Student: The target is a PIN domain protein from Moorella, and the binder is a nanobody.

Target sequence: MDAVVDASAILCAYFPDELSSKAKKLMLDYALGRTNLFGPRLLALELINACLVASRRRRINDEVFIKTAKEITALQIAWIDVEQEAERIFSLSRKYQISAYDTAYIAAAQIKGCELFTADQRLHNAVKKDLKFVRLLSEYP

Starting nanobody: QVQLQESGGGLVQAGGSLRLSCAVSGIPSDDFMMYWYRQAPGKQRELVAIILGLNLQLYADSAKGRFTISRDNTKNTVYLQMDNLKPEDTAVYYCNARKRTDNYWGQGTQVTVSS

Predicted complex (target, then binder):
Amino acid sequence: MDAVVDASAILCAYFPDELSSKAKKLMLDYALGRTNLFGPRLLALELINACLVASRRRRINDEVFIKTAKEITALQIAWIDVEQEAERIFSLSRKYQISAYDTAYIAAAQIKGCELFTADQRLHNAVKKDLKFVRLLSEYP
Amino acid sequence: QVQLQESGGGLVQAGGSLRLSCAVSGIPSDDFMMYWYRQAPGKQRELVAIILGLNLQLYADSAKGRFTISRDNTKNTVYLQMDNLKPEDTAVYYCNARKRTDNYWGQGTQVTVSS
Repeated sequence: MDAVVDASAILCAYFPDELSSKAKKLMLDYALGRTNLFGPRLLALELINACLVASRRRRINDEVFIKTAKEITALQIAWIDVEQEAERIFSLSRKYQISAYDTAYIAAAQIKGCELFTADQRLHNAVKKDLKFVRLLSEYP
Repeated sequence: QVQLQESGGGLVQAGGSLRLSCAVSGIPSDDFMMYWYRQAPGKQRELVAIILGLNLQLYADSAKGRFTISRDNTKNTVYLQMDNLKPEDTAVYYCNARKRTDNYWGQGTQVTVSS
């Protein structure tokens, strides 16, 4: 299946104090070729930043952080260009009171015609009544 | 030249344990995603376990709770600890290393579990 993912969904598989069996199931399906991962290019930088934040909180060795960031950014994520979608991003961001960065993931999912999986409860709550394709990672099949 | 050499296979009674080793030469194993696959006679090769990055171990449903993948970077070696073995685990086990365009396979090691 095709899925757009945000950084929260991927990072739940990599860091032990994050959930969940669903994030690991998603990554297993990706590794088996059963699920293709999509995202806006912004995702690559968000993944690096999340590794940096986790490193600071755990006070782990810089070498461990660098290797993890290299491996996460080597994932074969297909990029969806959203820079032509300024009107869509602006409208959805205003309607749901979310950032353009959050909306970039929604726009990518609309363009690709697939679901967005997120571990961000705030994002899901903001859009769930209208945008059924925005799913919690806990709902991953 | 890159080589992946599996070892540690053999004959074991059901309920027993084996530890498979994948000795890696020519590349640093910690720069690669490392996989264990198996293939039973007449069946397609199937995933057993993956070690992704430093901290992420993923298992097929058939392996969860019984098998453990690990890495020893000082020996450039990846392990598969197999506990509570069942006759259904009888197969040739293959080590696989992947990084972007690079994809390397070992020759395999036979595991036979008798009832």

Where do they meet?

Tutor: At a mostly helical site, where the target offers nonpolar surface around Tyr14, Met27, Leu28 and Ala31 and charges at Lys67 and Glu71. Numbering is sequential along each chain. All structures and binding outcomes here are computed, not measured. Each trial alters the template, the best nanobody so far, which is replaced only when a variant improves on it.

Student: The first trial is Leu52Phe with Leu56Phe, in CDR2. Leu52 grazes target Tyr14 and Glu71, while Leu56 rests against target Ala13, Tyr14 and Lys24.

Tutor: This variant is predicted to bind far worse, with no reliable pose. The rings may be too bulky, though neither can be blamed alone.

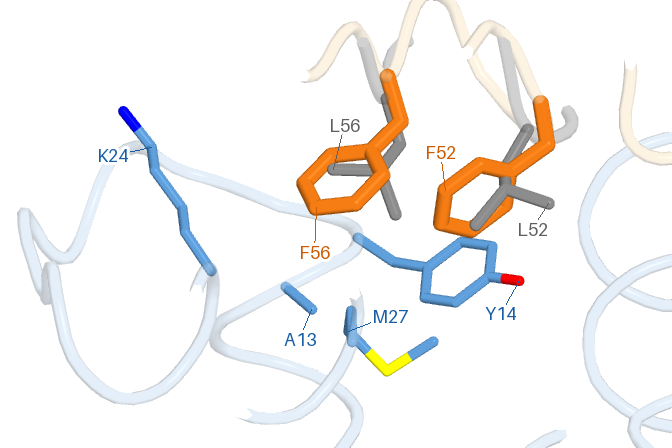
Leu52Phe and Leu56Phe, old side chains gray and new ones orange, with target Ala13, Tyr14, Lys24 and Met27 in blue. Dashes in these pictures mark polar contacts in a single prediction; a bond that most other predictions lack is treated as absent in the text.

Student: What about Leu54Ala? This CDR2 leucine lies against target Val64 and Lys67, and its backbone hydrogen-bonds to target Glu71.

Tutor: Predicted binding is about the same. The packing goes, but the backbone bond stays and binder Asn55 gains a hydrogen bond to target Thr68, perhaps compensating.

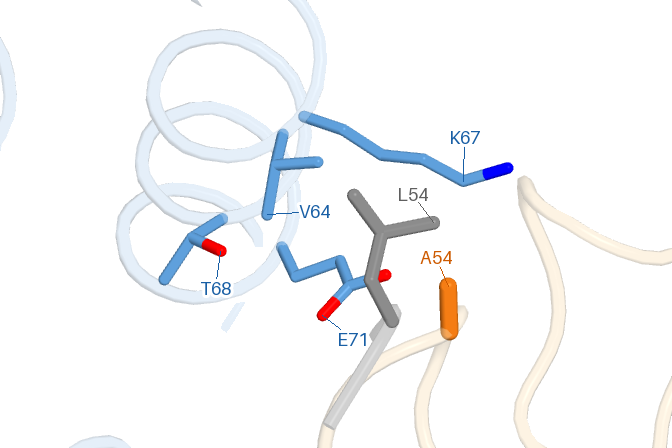
Leu54Ala with target Val64, Lys67, Thr68 and Glu71.

Student: And Leu52Arg with Gly53Ser? Leu52 makes only light contact, and Gly53 has a backbone hydrogen bond to target Glu71.

Tutor: Together they are predicted to destabilize the complex greatly. No dependable pose emerges; a partly buried charge or the loss of glycine's flexibility could be responsible.

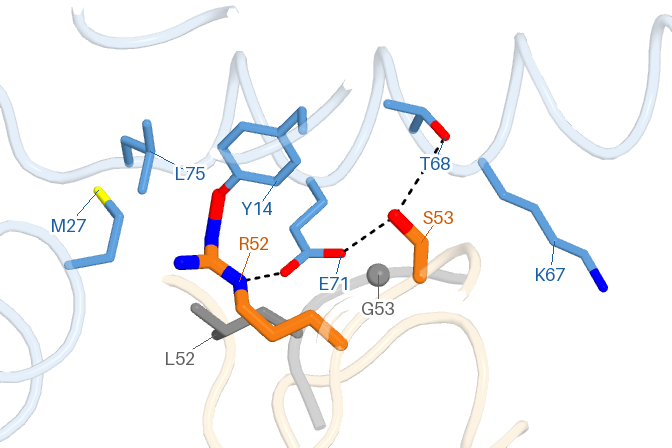
Leu52Arg and Gly53Ser with target Tyr14, Met27, Glu71 and Leu75.

Student: Next, Leu52Phe returns with Leu58Ile. Leu58, also in CDR2, sits against target Lys24, Met27 and Leu28.

Tutor: The pair is predicted to bind much worse and cannot be placed confidently. Either the ring or isoleucine's branch near the backbone might spoil the fit.

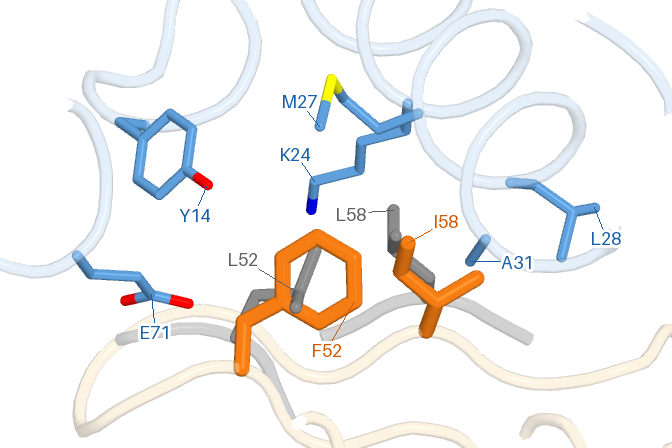
Leu52Phe and Leu58Ile with target Tyr14, Lys24, Met27 and Leu28.

Student: How about Leu54Arg with Leu58Met, replacing the leucines against target Val64 and Met27, respectively?

Tutor: Strong destabilization is predicted, leaving the pose uncertain. Arginine might repel target Lys67, or flexible methionine might pack less snugly.

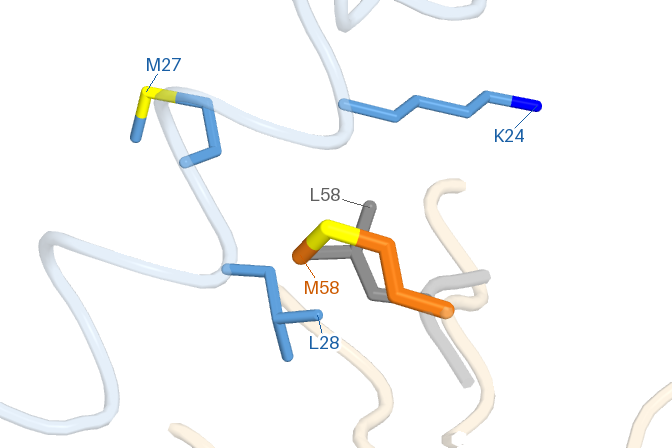
Leu58Met with target Lys24, Met27 and Leu28.

Student: In CDR3, Arg98 just brushes target Ala31. What does Arg98Tyr do?

Tutor: It is predicted to bind far worse, without a trustworthy pose. That faint contact doesn't explain so large a loss.

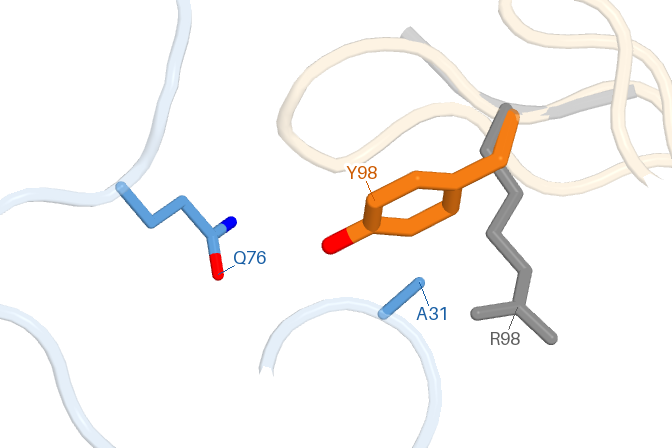
Arg98Tyr laid onto the template's pose, with target Ala31 and Gln76.

Student: Then come Asp30Glu and Leu54Ser. Asp30, in CDR1, forms a salt bridge with target Lys67, which Leu54 also touches.

Tutor: Predicted binding hardly changes. The salt bridge disappears, while Ser54 keeps the backbone bond to target Glu71 and adds another hydrogen bond to it. The effects may cancel, or both may be small.

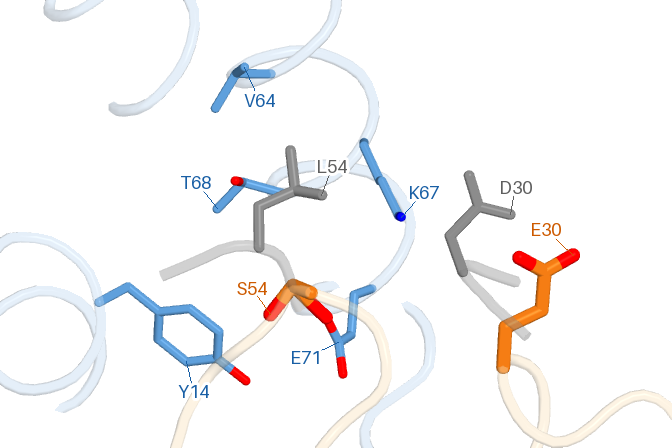
Asp30Glu and Leu54Ser with target Val64, Lys67 and Glu71.

Student: And Tyr59His, where the CDR2 tyrosine skims target Leu28?

Tutor: It is predicted to bind about as well. His59 has no lasting target contact, suggesting a peripheral position, although binder Leu56 picks up target Met27.

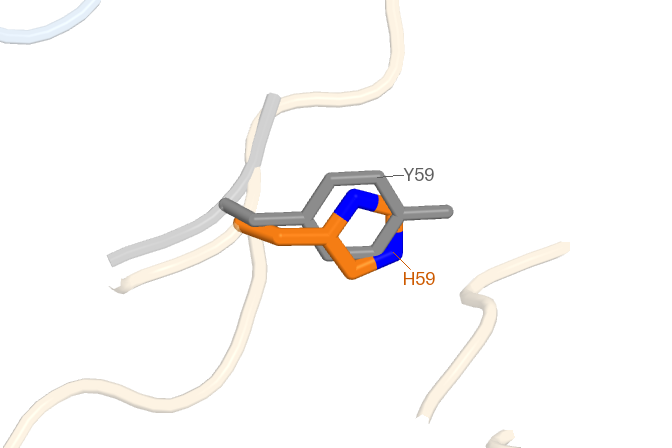
Tyr59His, with no target residue close enough to draw.

Student: What of Leu54Ser with Asn55Leu? Leu54 leans on target Val64 and Lys67; Asn55 scarcely reaches target Tyr14.

Tutor: This pair is predicted to bind better and becomes the template. Ser54 retains the backbone bond, and Leu55 settles against target Val64 and Thr68. Binder Leu56 and Arg100 gain contacts with target Met27 and Gln76, respectively. Shifting the nonpolar side chain along the loop may improve packing, but neither substitution is tested alone.

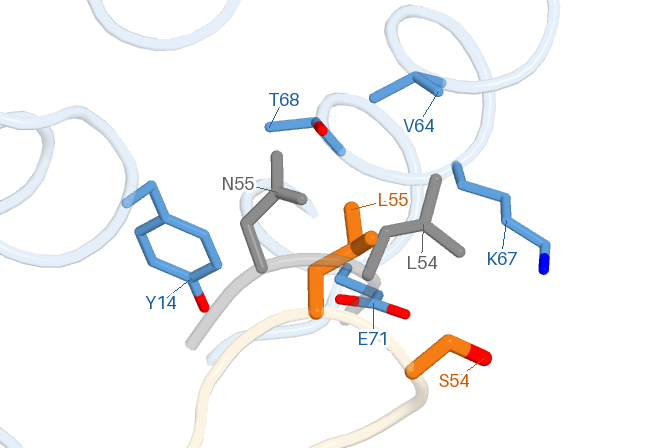
Leu54Ser and Asn55Leu with target Tyr14, Val64, Thr68 and Glu71.

Student: Next is Gly53Lys with Leu56Tyr. Gly53 now only grazes target Glu71, and Leu56 nestles among target Ala13, Tyr14, Lys24 and Met27.

Tutor: These are predicted to destabilize the complex severely, and no pose is convincing. There may be too little room for one or both larger side chains.

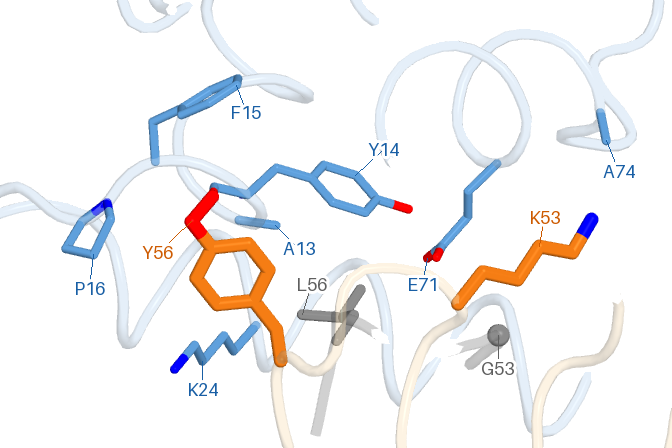
Gly53Lys and Leu56Tyr with target Ala13, Tyr14, Lys24 and Glu71.

Student: What happens among those same four target residues with Leu56Val?

Tutor: Valine is predicted to bind worse. It reaches only target Tyr14, and binder Met33 loses target Ala31. It seems too short to fill the space.

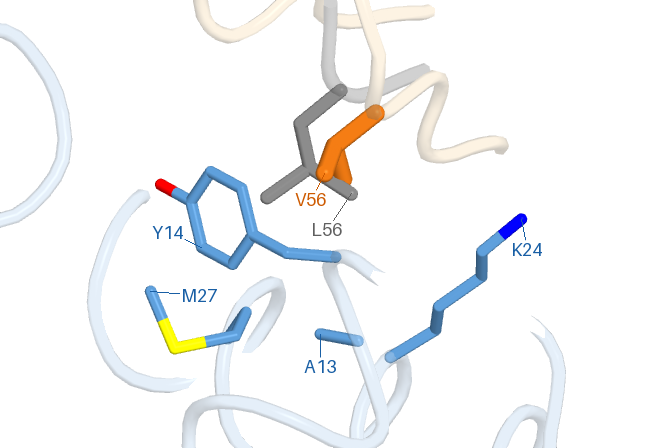
Leu56Val with target Ala13, Tyr14, Lys24 and Met27.

Student: And Leu58Val, at the leucine touching target Lys24, Met27 and Leu28?

Tutor: Far worse binding is predicted, with no credible pose. This single substitution suggests that the patch needs leucine's reach and shape.

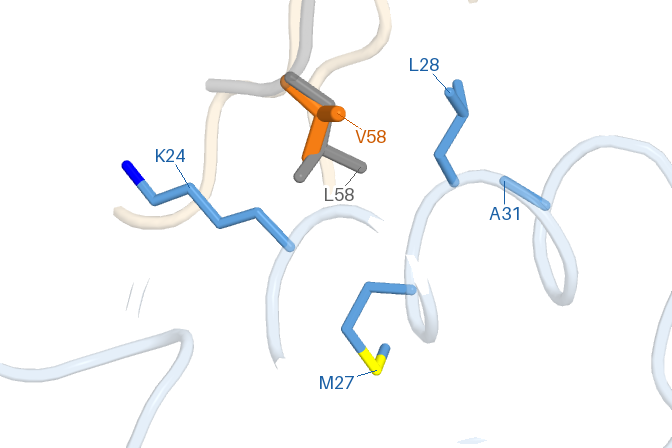
Leu58Val with target Lys24, Met27, Leu28 and Ala31.

Student: Leu55 rests on target Val64 and Thr68. How does Leu55Tyr fare?

Tutor: Predicted stability is essentially unchanged. Tyrosine keeps only Val64 of those two, and binder Arg100 loses target Gln76. The ring appears tolerated without adding anything.

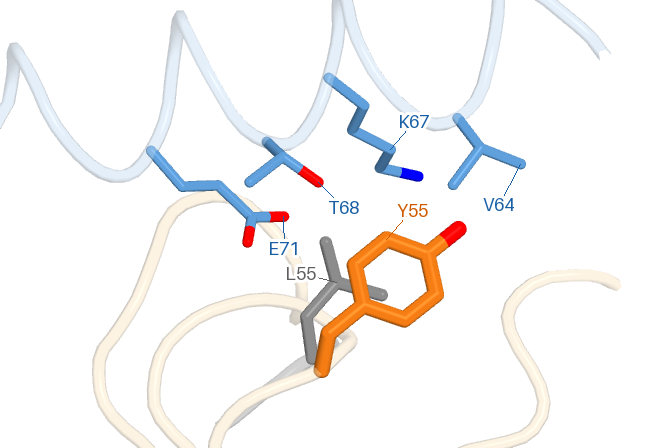
Leu55Tyr with target Val64, Lys67, Thr68 and Glu71.

Student: What about Leu55Trp, starting from the same contacts?

Tutor: Tryptophan is predicted to destabilize the complex. Yet it keeps both contacts and hydrogen-bonds to the backbone of target Tyr14, while binder Tyr35 gains target Ala31. These contacts don't account for the loss.

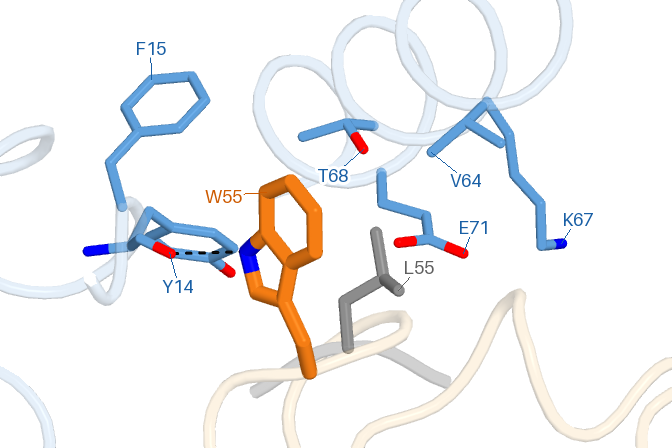
Leu55Trp with target Tyr14, Phe15, Val64 and Thr68.

Student: In this template, Leu52 lightly touches target Ala31 and Glu71. What does Leu52Ile do?

Tutor: It is predicted to stabilize the complex and is carried forward. Ile52 packs against target Tyr30, though binder Arg100 loses its packing on target Gln76. The size is unchanged, so the different branching probably suits this spot.

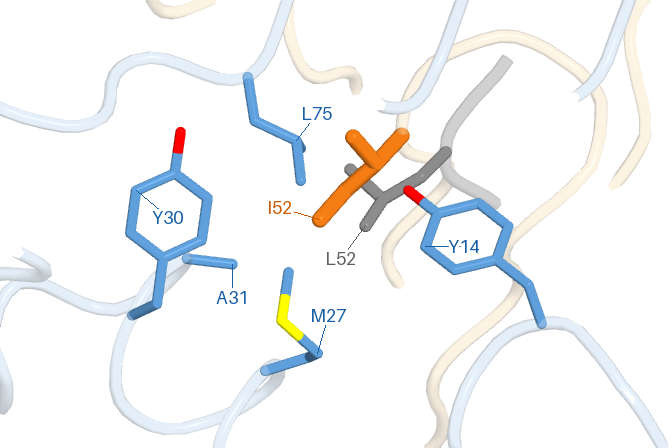
Leu52Ile with target Tyr14, Met27, Tyr30, Ala31 and Leu75.

Student: And Leu55Asp? Leu55 now contacts target Tyr14, Lys67, Thr68 and Glu71, with a backbone hydrogen bond to that glutamate.

Tutor: The variant is predicted to bind worse. Asp55 hydrogen-bonds to target Thr68 but gives up the packing and brings a negative charge near target Glu71, both likely costs. Binder Met33 also loses target Tyr30, and binder Arg100 its backbone bond to target Gln76.

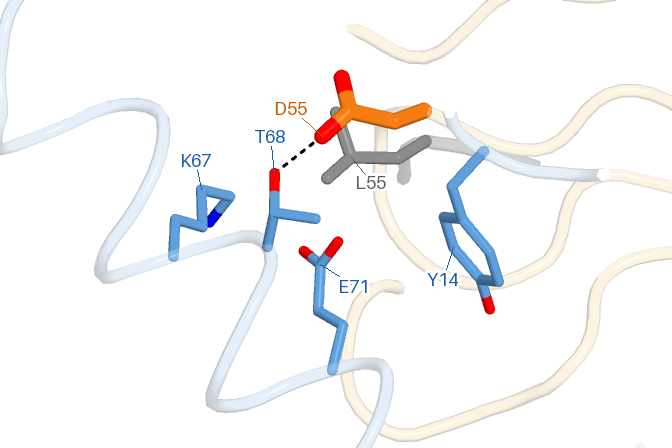
Leu55Asp with target Tyr14, Lys67, Thr68 and Glu71.

Student: How about Phe32Asp? This CDR1 phenylalanine has no persistent target contact.

Tutor: It is predicted to bind better and joins the template. Asp32 has no steady contact either. Binder Ile50 gains target Leu28, while binder Met33 and Arg100 lose their contacts with target Tyr30 and Gln76. The contacts leave the gain unexplained; the loop may settle differently.

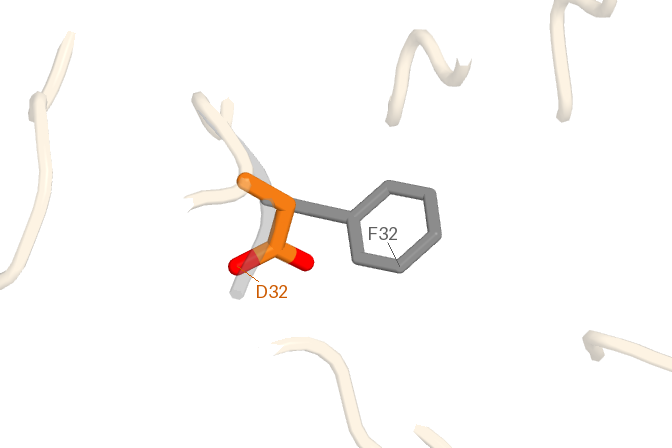
Phe32Asp, with no target residue near enough to show.

Student: Which design is best overall?

Tutor: The one carrying Phe32Asp, Leu52Ile, Leu54Ser and Asn55Leu. It is predicted to bind far better than the start, with a confidently modelled interface.

Final nanobody: QVQLQESGGGLVQAGGSLRLSCAVSGIPSDDDMMYWYRQAPGKQRELVAIIIGSLLQLYADSAKGRFTISRDNTKNTVYLQMDNLKPEDTAVYYCNARKRTDNYWGQGTQVTVSS

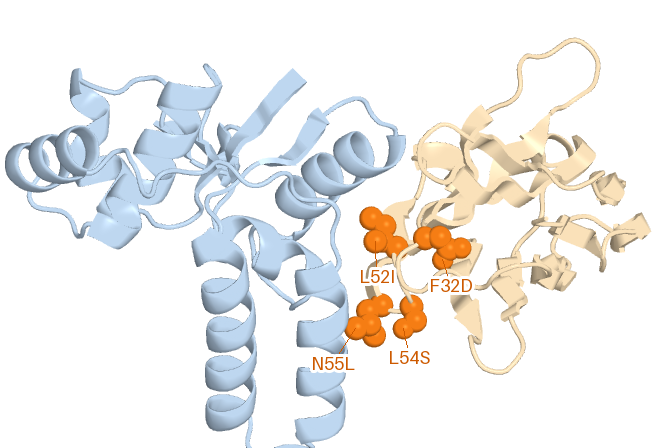
The whole final complex, with the target pale blue, the binder pale orange and the substituted side chains as orange spheres.

Student: So what does this target want from a binder?

Tutor: The predictions favor medium-sized aliphatic side chains in CDR2. Binder Leu56 and Leu58 cover target Ala13, Tyr14, Lys24, Met27 and Leu28, and binder Ile52 meets target Tyr30. Binder Leu55 lies against target Tyr14, Lys67, Thr68 and Glu71, and tyrosine is tolerated in its place. Position 54 can be small: serine there hydrogen-bonds to target Lys67 and Glu71.

Around this core, binder Met33, Tyr35, Leu47 and Ile50 cover target Ala31 and Leu32, and binder Asp31 touches target Ala74. Aspartate is favored over phenylalanine at binder position 32, apparently indirectly.

In the binder, the predictions argue against valine at 56 or 58, aspartate or tryptophan at 55, and tyrosine at 98. Bulkier residues at 52 or 56 and replacements for Gly53 also look risky, though that evidence comes only from paired substitutions.